# Reshaping a Nanobody Against a Carrier Domain-Containing Protein

The target is a carrier domain-containing protein: MSDILKKLQPIFQDIFEDDELLITAESNAATVEDWDSLAHITLIFAIEQEFEIKFALGELEAMKNVGDMVELMQTKLSE

The starting nanobody, numbered sequentially along its chain: QWQLVESGGGLVQAGGSLRLSCTASGFTLSIYYVGWYRQTAGNEREWVAFIAINGNTLYADSVKGRFTISRDNAKNTVYLQMNSLKPEDTAVYYCAALRLRSLGGPGKNRYWGQGTPVTVSS

Predicted structure:
């Protein structure tokens, strides 16, 4: 599990109110219960603030799963 | 006895303004992200605005430029100033507070208010 994915676990667990939730690179709105638009925008905002990064609208629309999110975050954090 | 309570809703004419308040009692709101949401009958809840612990803000496109979220930690309160109101802004408005585990601190990670109704007449 990558360092970014490890750091994302508590953020997801808090937003989805599930301390047992385990997120993988394949996780997405279809595989995680209650990942609706409310949860999604909250998650993006929390990640942007916690990691001090910004996602562009086109980047958000292109994400298919958490693996894509992690790759994008790795790029932004190495800049 | 922890509570998050919305107030300031009411009836207002289109073009008017309202200021909603979201006040915490029993816990310290300054270590929480706070969001405003709204819901009309028969529809899903829509996100409106967020404010982070450091004061950074984010708005839904439908309210950008008209609504302003702000935080007053001394009063343990977050506000939503709603200007240039339109009939389509009619909804029950809810606030929610979220603390991420990475930030630490006592209390629950999430609180929801019970809502304050806003009606904008044409």
């Amino acid at each position: 599990m990558s360092d970014i994915l490890k750091k994302l676990q508590p953020i997801f667990q808090d937003i989805f109110e599930d301390d047992e939730l385990l997120i993988t690179a394949e996780s997405n709105a279809a595989t995680v219960e209650d990942w609706d638009s409310l949860a999604h925008i909250t998650l993006i905002f929390a990640i942007e603030q916690e990691f001090e990064i910004k996602f562009a609208l086109g980047e958000l629309e292109a994400m298919k799963n958490v693996g894509d999110m992690v790759e994008l975050m790795q790029t932004k954090l190495s800049e | 006895q922890w509570q998050l309570v919305e107030s300031g809703g009411g009836l207002v004419q289109a073009g008017g303004s309202l200021r909603l308040s979201c006040t915490a009692s029993g816990f310290t709101l300054s270590i929480y992200y706070v969001g405003w949401y709204r819901q009309t009958a028969g529809n899903e809840r829509e996100w409106v605005a967020f404010i982070a612990i450091n004061g950074n803000t984010l708005y839904a496109d439908s309210v950008k430029g008209r609504f302003t979220i702000s935080r007053d930690n001394a009063k343990n309160t977050v506000y939503l100033q709603m200007n240039s109101l339109k009939p389509e802004d009619t909804a029950v408005y809810y606030c929610a507070a979220l603390r991420l585990r990475s930030l630490g601190g006592p209390g629950k990670n999430r609180y929801w208010g019970q809502g304050t109704p806003v009606t904008v007449s044409s």

All structures and outcomes here are computed, not measured, with each effect judged by comparing predicted interfaces.

## Round 1

The starting nanobody is our first template. Its A52, in CDR2, rests against target F45 and Q49. What does the replacement A52Y do?

Prediction: The variant is expected to bind more weakly. No reliable pose emerges, and a plausible reading is that tyrosine needs more room than this site offers.

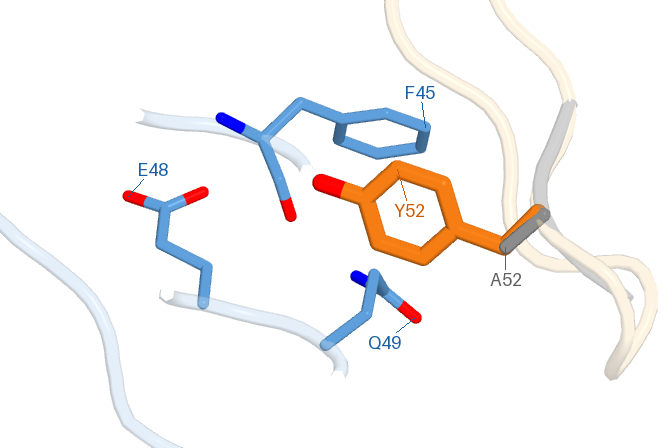
A52Y overlaid near target F45 and Q49, with the old side chain gray, the new one orange and target residues blue. Dashes in these pictures mark polar contacts in a single prediction; only those that persist from model to model count as bonds in the text.

## Round 2

In CDR2, N54 grazes target Q49, while CDR3 residues S102 and N109 hydrogen-bond to target E50 and D14, respectively. How does N54D/S102R/N109R fare?

Prediction: Modelled binding is about the same, so the template stays. In a shifted pose, D54 brushes target F45 and R102 brushes target D14. R109 gains a salt bridge to target E17 as binder R110 loses its own, perhaps an even trade.

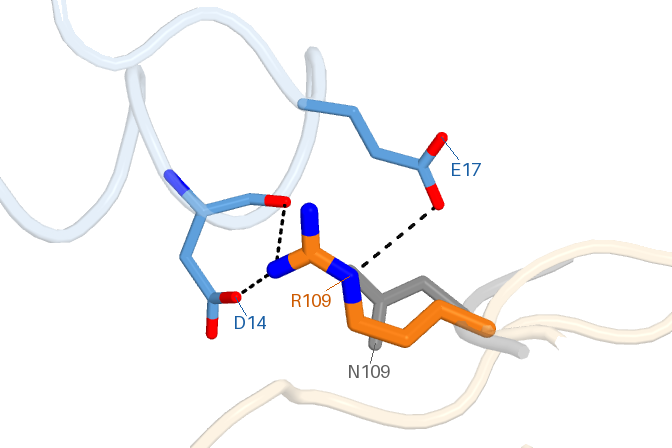
N109R near target D14 and E17, with the old binder overlaid on the new pose.

## Round 3

The binder's F50 lies against target I41, T42 and F45. In CDR3, R101 forms salt bridges with target D14 and D19, and R110 with target E17. What follows from F50Y/R101H/R110D?

Prediction: This design is predicted to bind more weakly, with no dependable pose. Removing positive charge opposite an acidic patch is a likely cause, though the tyrosine may contribute.

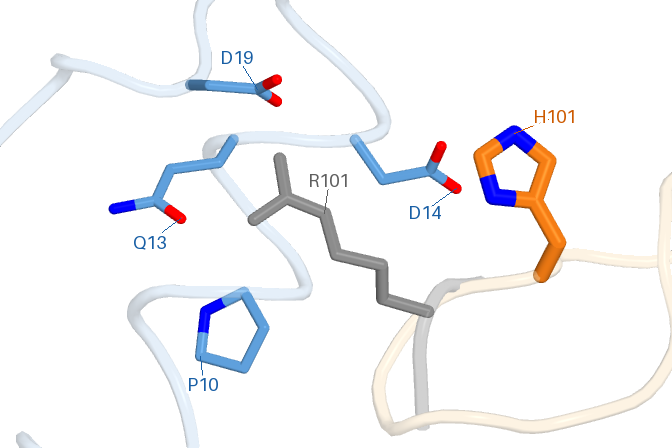
R101H beside target P10, Q13, D14 and D19.

## Round 4

Besides F50 on its hydrophobic patch and N54 near target Q49, the binder has L100 touching target A46. What should we expect of F50Y/N54F/L100N?

Prediction: Weaker binding is predicted, and the placement becomes uncertain. Polar groups at binder positions 50 and 100 may be costly to bury, but no replacement is tested alone.

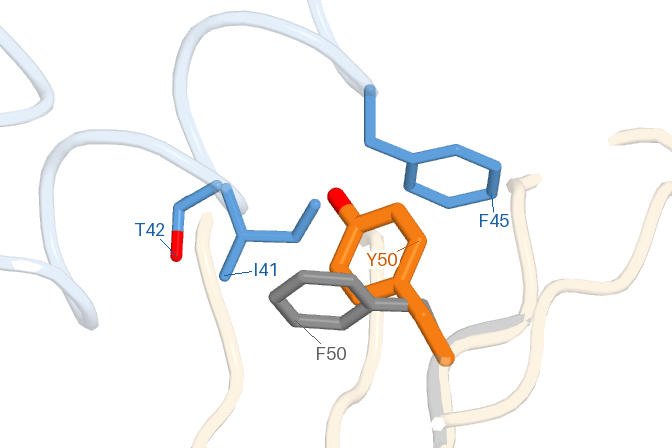
F50Y overlaid near target I41, T42 and F45.

## Round 5

The CDR3 leucines L98 and L100 contact target I15 and A46, respectively. Where does L98K/L100H take the design?

Prediction: It is expected to bind more weakly, and no clear pose is found. Although the target is acidic, these leucines meet nonpolar residues, which probably offer little compensation for stripping water from lysine or histidine.

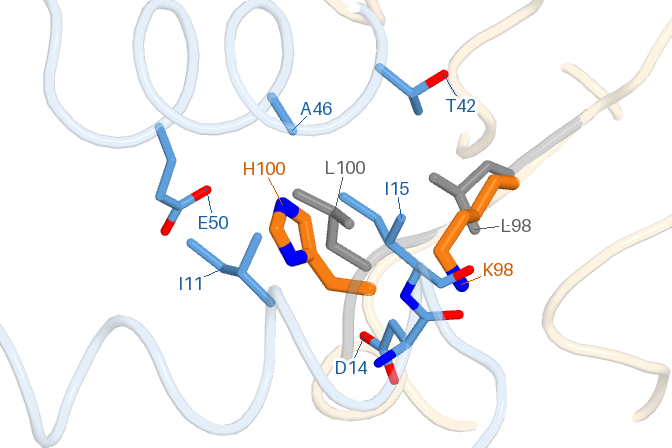
L98K/L100H overlaid near target I15, T42, A46 and E50.

## Round 6

Binder I51 only skims target F45, and binder N109 hydrogen-bonds to target D14. What is the effect of I51M/N109D?

Prediction: The pair weakens predicted binding and leaves the pose unresolved. Aspartate could repel target D14, while methionine could disturb CDR2.

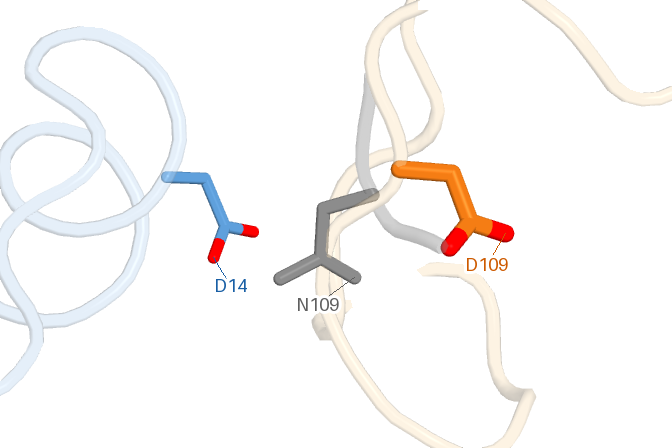
N109D next to target D14.

## Round 7

In CDR3, S102 makes a hydrogen bond to target E50. What happens with S102R alone?

Prediction: The nanobody is predicted to bind more tightly, and S102R enters the template. R102 forms a salt bridge with target E50, and binder R101 now touches target P10. A long, positive side chain seems well matched to this glutamate. The same replacement makes no such bridge in round 2, so its companions evidently matter.

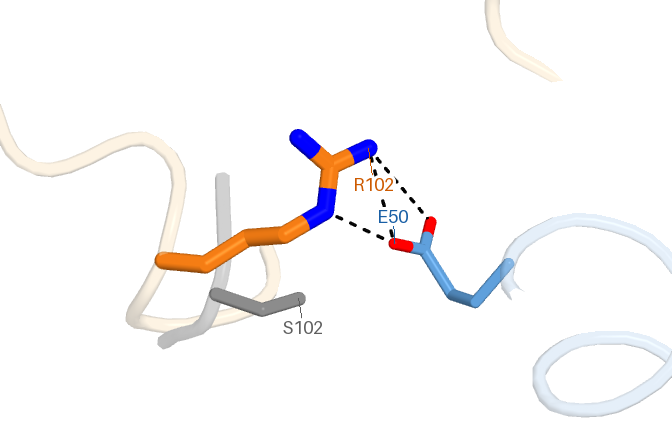
S102R next to target E50.

## Round 8

Binder A52 still sits against target F45 and Q49. How does A52M, with its flexible side chain, compare with the new template?

Prediction: It is expected to bind far more weakly, without a trustworthy pose. Both tyrosine and methionine have now lost as single replacements, suggesting that size is the difficulty.

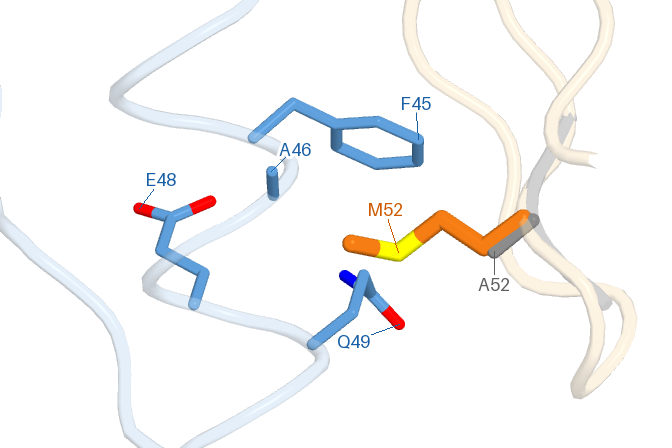
A52M overlaid near target F45, A46, E48 and Q49.

## Round 9

In this template, L98 makes only glancing contact with target D14, I15 and T42. What comes of L98I?

Prediction: Computed binding is weaker. I98 settles against target L38 and T42, but the pose shifts, binder Y33 loses its hydrogen bond to target E50, and binder A52 loses its packing on target Q49. Branching nearer the backbone may alter the fit even though the side chain stays hydrophobic.

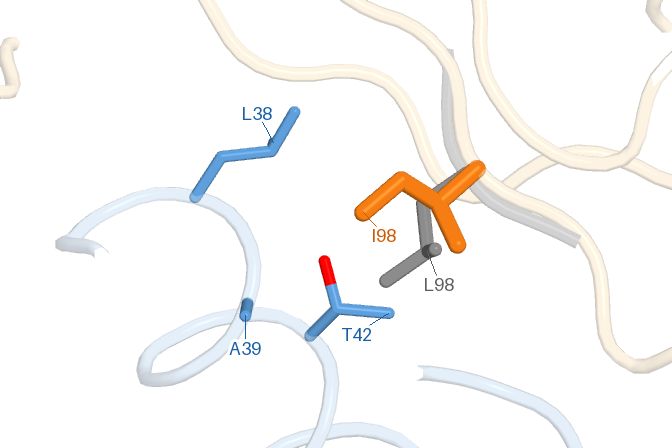
L98I near target L38, A39 and T42, with the old binder overlaid on the new pose.

## Round 10

Y33, in CDR1, contacts target F45, A46 and Q49 and hydrogen-bonds to target E50. Binder F50 covers target I41, T42 and F45. What does Y33L/F50G do?

Prediction: The variant is modelled as binding more weakly. L33 retains contact with target F45 and A46 but has no hydroxyl for E50, and G50 scarcely reaches target F45. Removing both rings probably leaves this helix poorly covered.

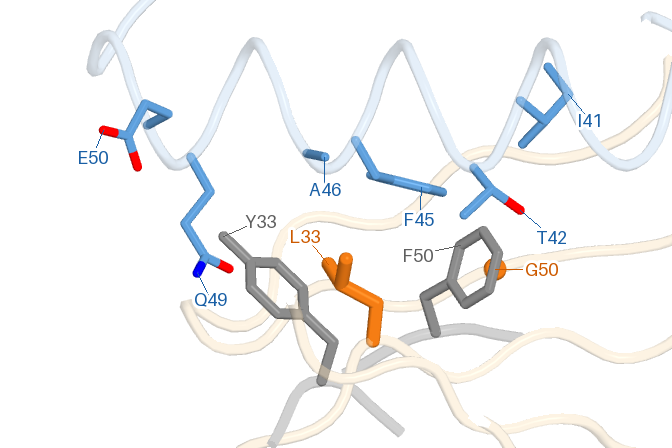
Y33L/F50G facing target I41, T42, F45, A46, Q49 and E50.

## Round 11

Neither I31 in CDR1 nor P106 in CDR3 steadily touches the target, and binder N109 now only brushes target D14. How does I31D/P106G/N109R turn out?

Prediction: It is predicted to bind more weakly, and its pose is uncertain. The old contacts do not explain this. Glycine might loosen CDR3, or added negative charge might suit the acidic target poorly.

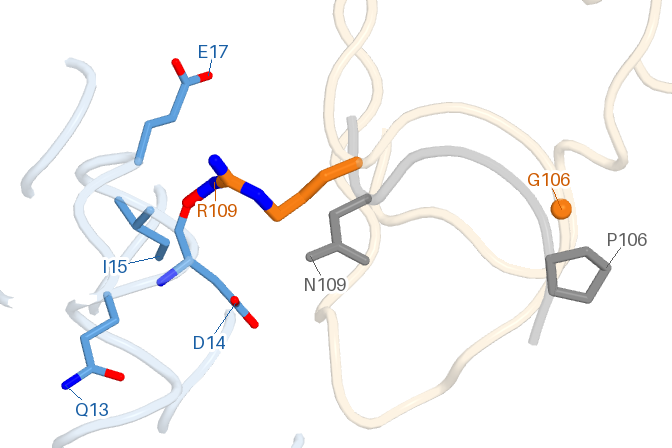
P106G/N109R with target Q13, D14, I15 and E17.

## Round 12

Binder Y33 spans target F45, A46, Q49 and E50, whereas binder I51 just grazes F45. What would Y33N/I51V change?

Prediction: Binding is expected to weaken. N33 hydrogen-bonds to target T42, V51 has no lasting contact, and the pose moves, costing binder A52 and N56 their contacts with target Q49. Together with round 10, this hints that the tyrosine helps position the nanobody.

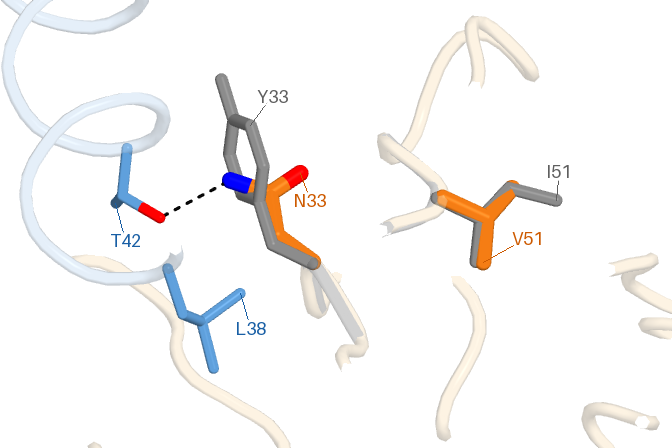
Y33N/I51V near target L38 and T42, with the old binder overlaid on the new pose.

## Round 13

Binder R101 touches target P10 and pairs with D14 and D19. Binder R110 pairs with target E17 and hydrogen-bonds to the I15 backbone. What about R101Y/R110N?

Prediction: This variant is predicted to bind far more weakly, and it cannot be placed reliably. Both new residues can form hydrogen bonds, but neither is charged, so lost salt bridges are the likely explanation.

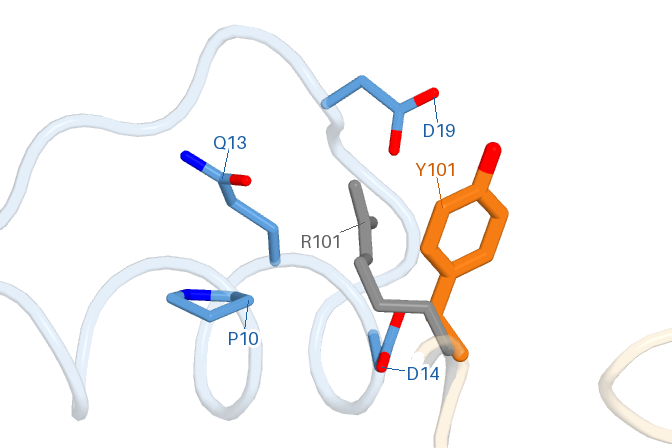
R101Y overlaid near target P10, Q13, D14 and D19.

## Round 14

On the binder, A52 meets target F45 and Q49, L103 has no stable partner, and N109 lightly touches target D14. What results from A52G/L103Y/N109R?

Prediction: The design is expected to bind far more tightly and becomes the template. Y103 lies against target E50 and hydrogen-bonds to it. R109 forms salt bridges with target D14 and D19 and a hydrogen bond to the Q13 backbone, while G52 only skims target F45.

The new polar contacts plausibly drive the gain, with glycine perhaps easing the fit. No single replacement earns the credit, and N109R brings no overall gain in the combinations of rounds 2 and 11.

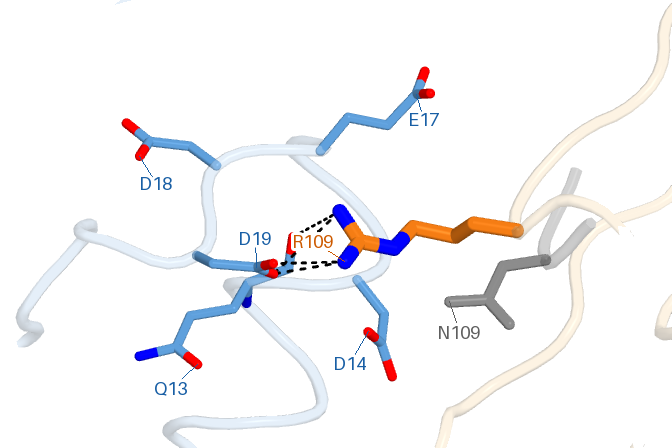
N109R among target Q13, D14, E17, D18 and D19.

## Round 15

Within CDR2, F50 presses on target I41, T42 and F45, while I53 makes no consistent contact. How does F50L/I53T compare?

Prediction: Tighter binding is predicted, and both replacements join the template. L50 keeps contact with target I41 and F45, and T53 hydrogen-bonds to target Q49 through backbone and side chain. Binder Y33 also gains a bond to Q49, while binder N56 trades Q49 for target F45. Leucine appears to preserve enough hydrophobic cover as the polar network reorganizes.

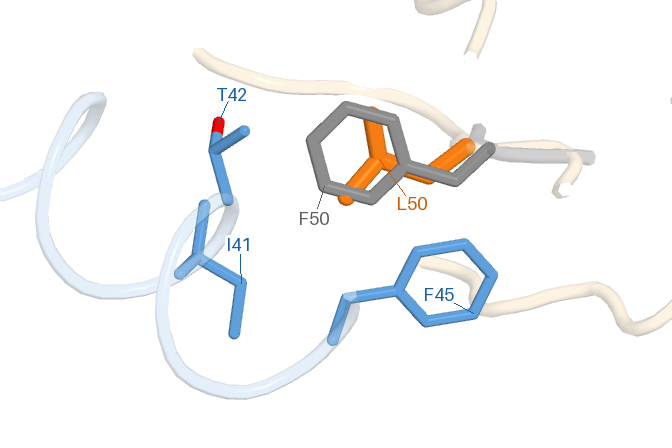
F50L against target I41, T42 and F45.

## Round 16

Binder L50 touches target I41 and F45, T53 bonds to target Q49, and Y103 bonds to target Q49 and E50. What if L50F/T53I/Y103L restores the starting residues?

Prediction: The result is modelled as binding far more weakly. F50 reaches target L38 in a shifted pose, I53 hardly meets target Q49, and L103 has no steady partner. Losing the hydrogen bonds around Q49 and E50 probably matters, and the shift also brings binder D61 near the like-charged target E61.

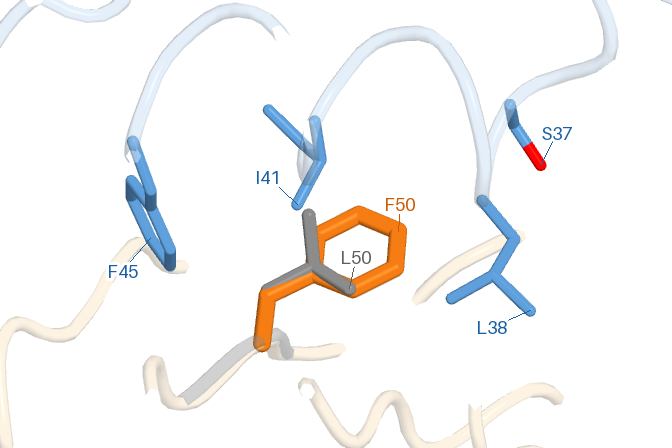
L50F near target L38, I41 and F45, with the old binder overlaid on the new pose.

## Round 17

Binder I51 remains at the fringe of target F45. What does the larger ring system of I51W bring?

Prediction: Predicted binding is far weaker. W51 still only grazes target F45, and framework W47 gains contact with target L38, so the contacts do not explain the drop. Tryptophan may strain the nanobody's own packing beneath CDR2.

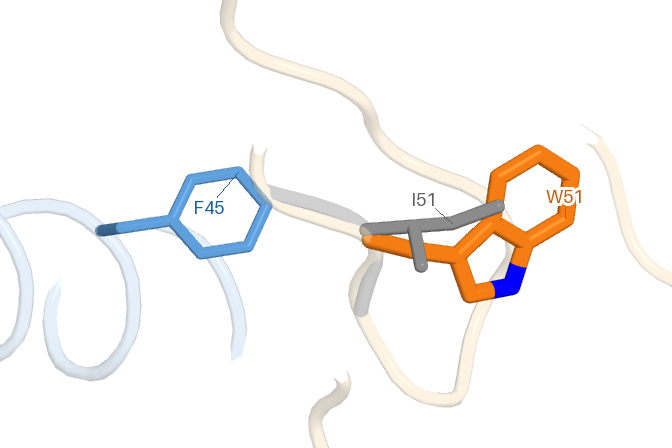
I51W beside target F45.

## Round 18

Binder G52 skims target F45 and Q49, L98 rests on target I15, and R101 engages target P10, Q13, D14 and D19. How does G52L/L98W/R101S fare?

Prediction: It is expected to bind far more weakly. L52 packs against target F45 and Q49, and W98 against target I15, L38 and T42. S101 hydrogen-bonds to target D14, but this position's salt bridges vanish, and binder Y33 and N56 lose their packing on target F45. Added bulk seemingly displaces useful contacts without making up for the charge.

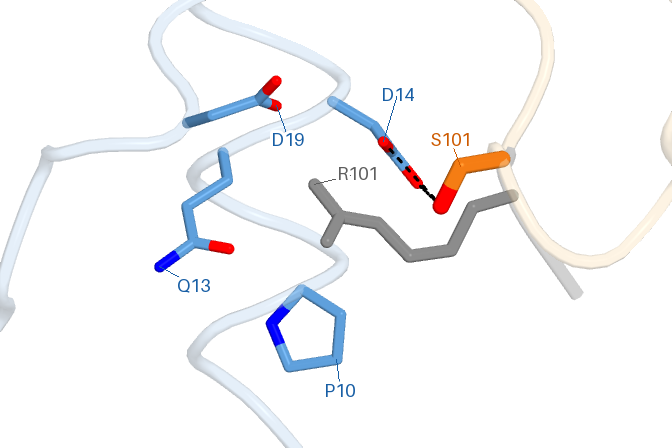
R101S beside target P10, Q13, D14 and D19.

## Round 19

Binder G52 lies lightly by target F45 and Q49, and binder R110 holds target E17 and the I15 backbone. What do we expect from G52A/R110Y?

Prediction: The variant is predicted to bind more weakly. A52 contacts target F45 and Q49, and Y110 touches target E17 without a salt bridge. Binder Y33 and T53 lose their hydrogen bonds to target Q49, although N56 regains one. The extra methyl group, the missing charge or both could be responsible.

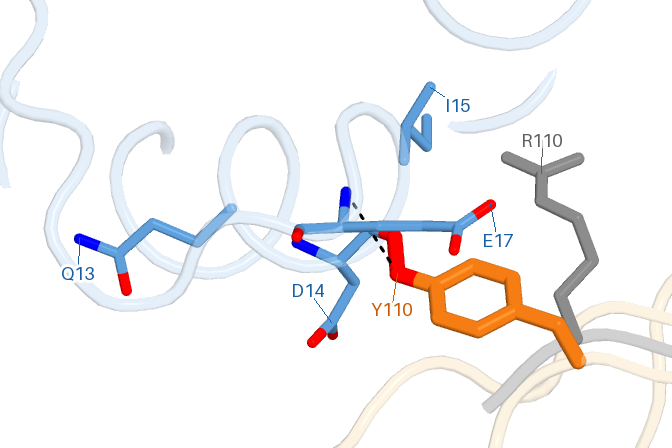
R110Y with target Q13, D14, I15 and E17.

## What the predictions favor

The best design is the template from round 15, carrying F50L/A52G/I53T/S102R/L103Y/N109R. It is predicted to bind far more tightly than the starting nanobody, with a confidently modelled interface.

Its sequence: QWQLVESGGGLVQAGGSLRLSCTASGFTLSIYYVGWYRQTAGNEREWVALIGTNGNTLYADSVKGRFTISRDNAKNTVYLQMNSLKPEDTAVYYCAALRLRRYGGPGKRRYWGQGTPVTVSS

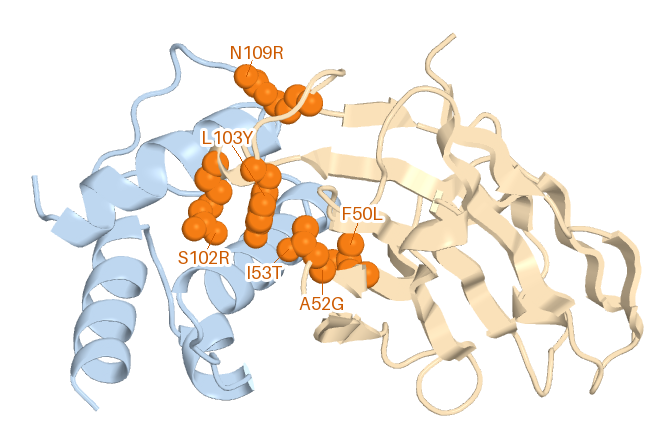
The whole final complex, with the target pale blue, the binder pale orange and side chains that differ from the start as orange spheres.

The predictions favor positive charge in CDR3: arginines at 101, 109 and 110 facing target D14, E17 and D19, and another at 102 facing target E50. Around target Q49 and E50 they favor hydrogen-bonding partners, supplied by binder Y33, T53 and Y103.

The target's nonpolar surface suits hydrophobic side chains. Binder L50 and L58 cover target I41 and F45, framework Y37 and W47 meet target L38 and I41, and binder L98 meets target I15. Binder position 52 does best when very small.

Single replacements argue against bulk at binder position 52, tryptophan at 51 and isoleucine at 98. Less directly, combined replacements argue against removing Y33, R101 or R110, making 98 and 100 polar, or placing acidic residues opposite the target's acidic patch.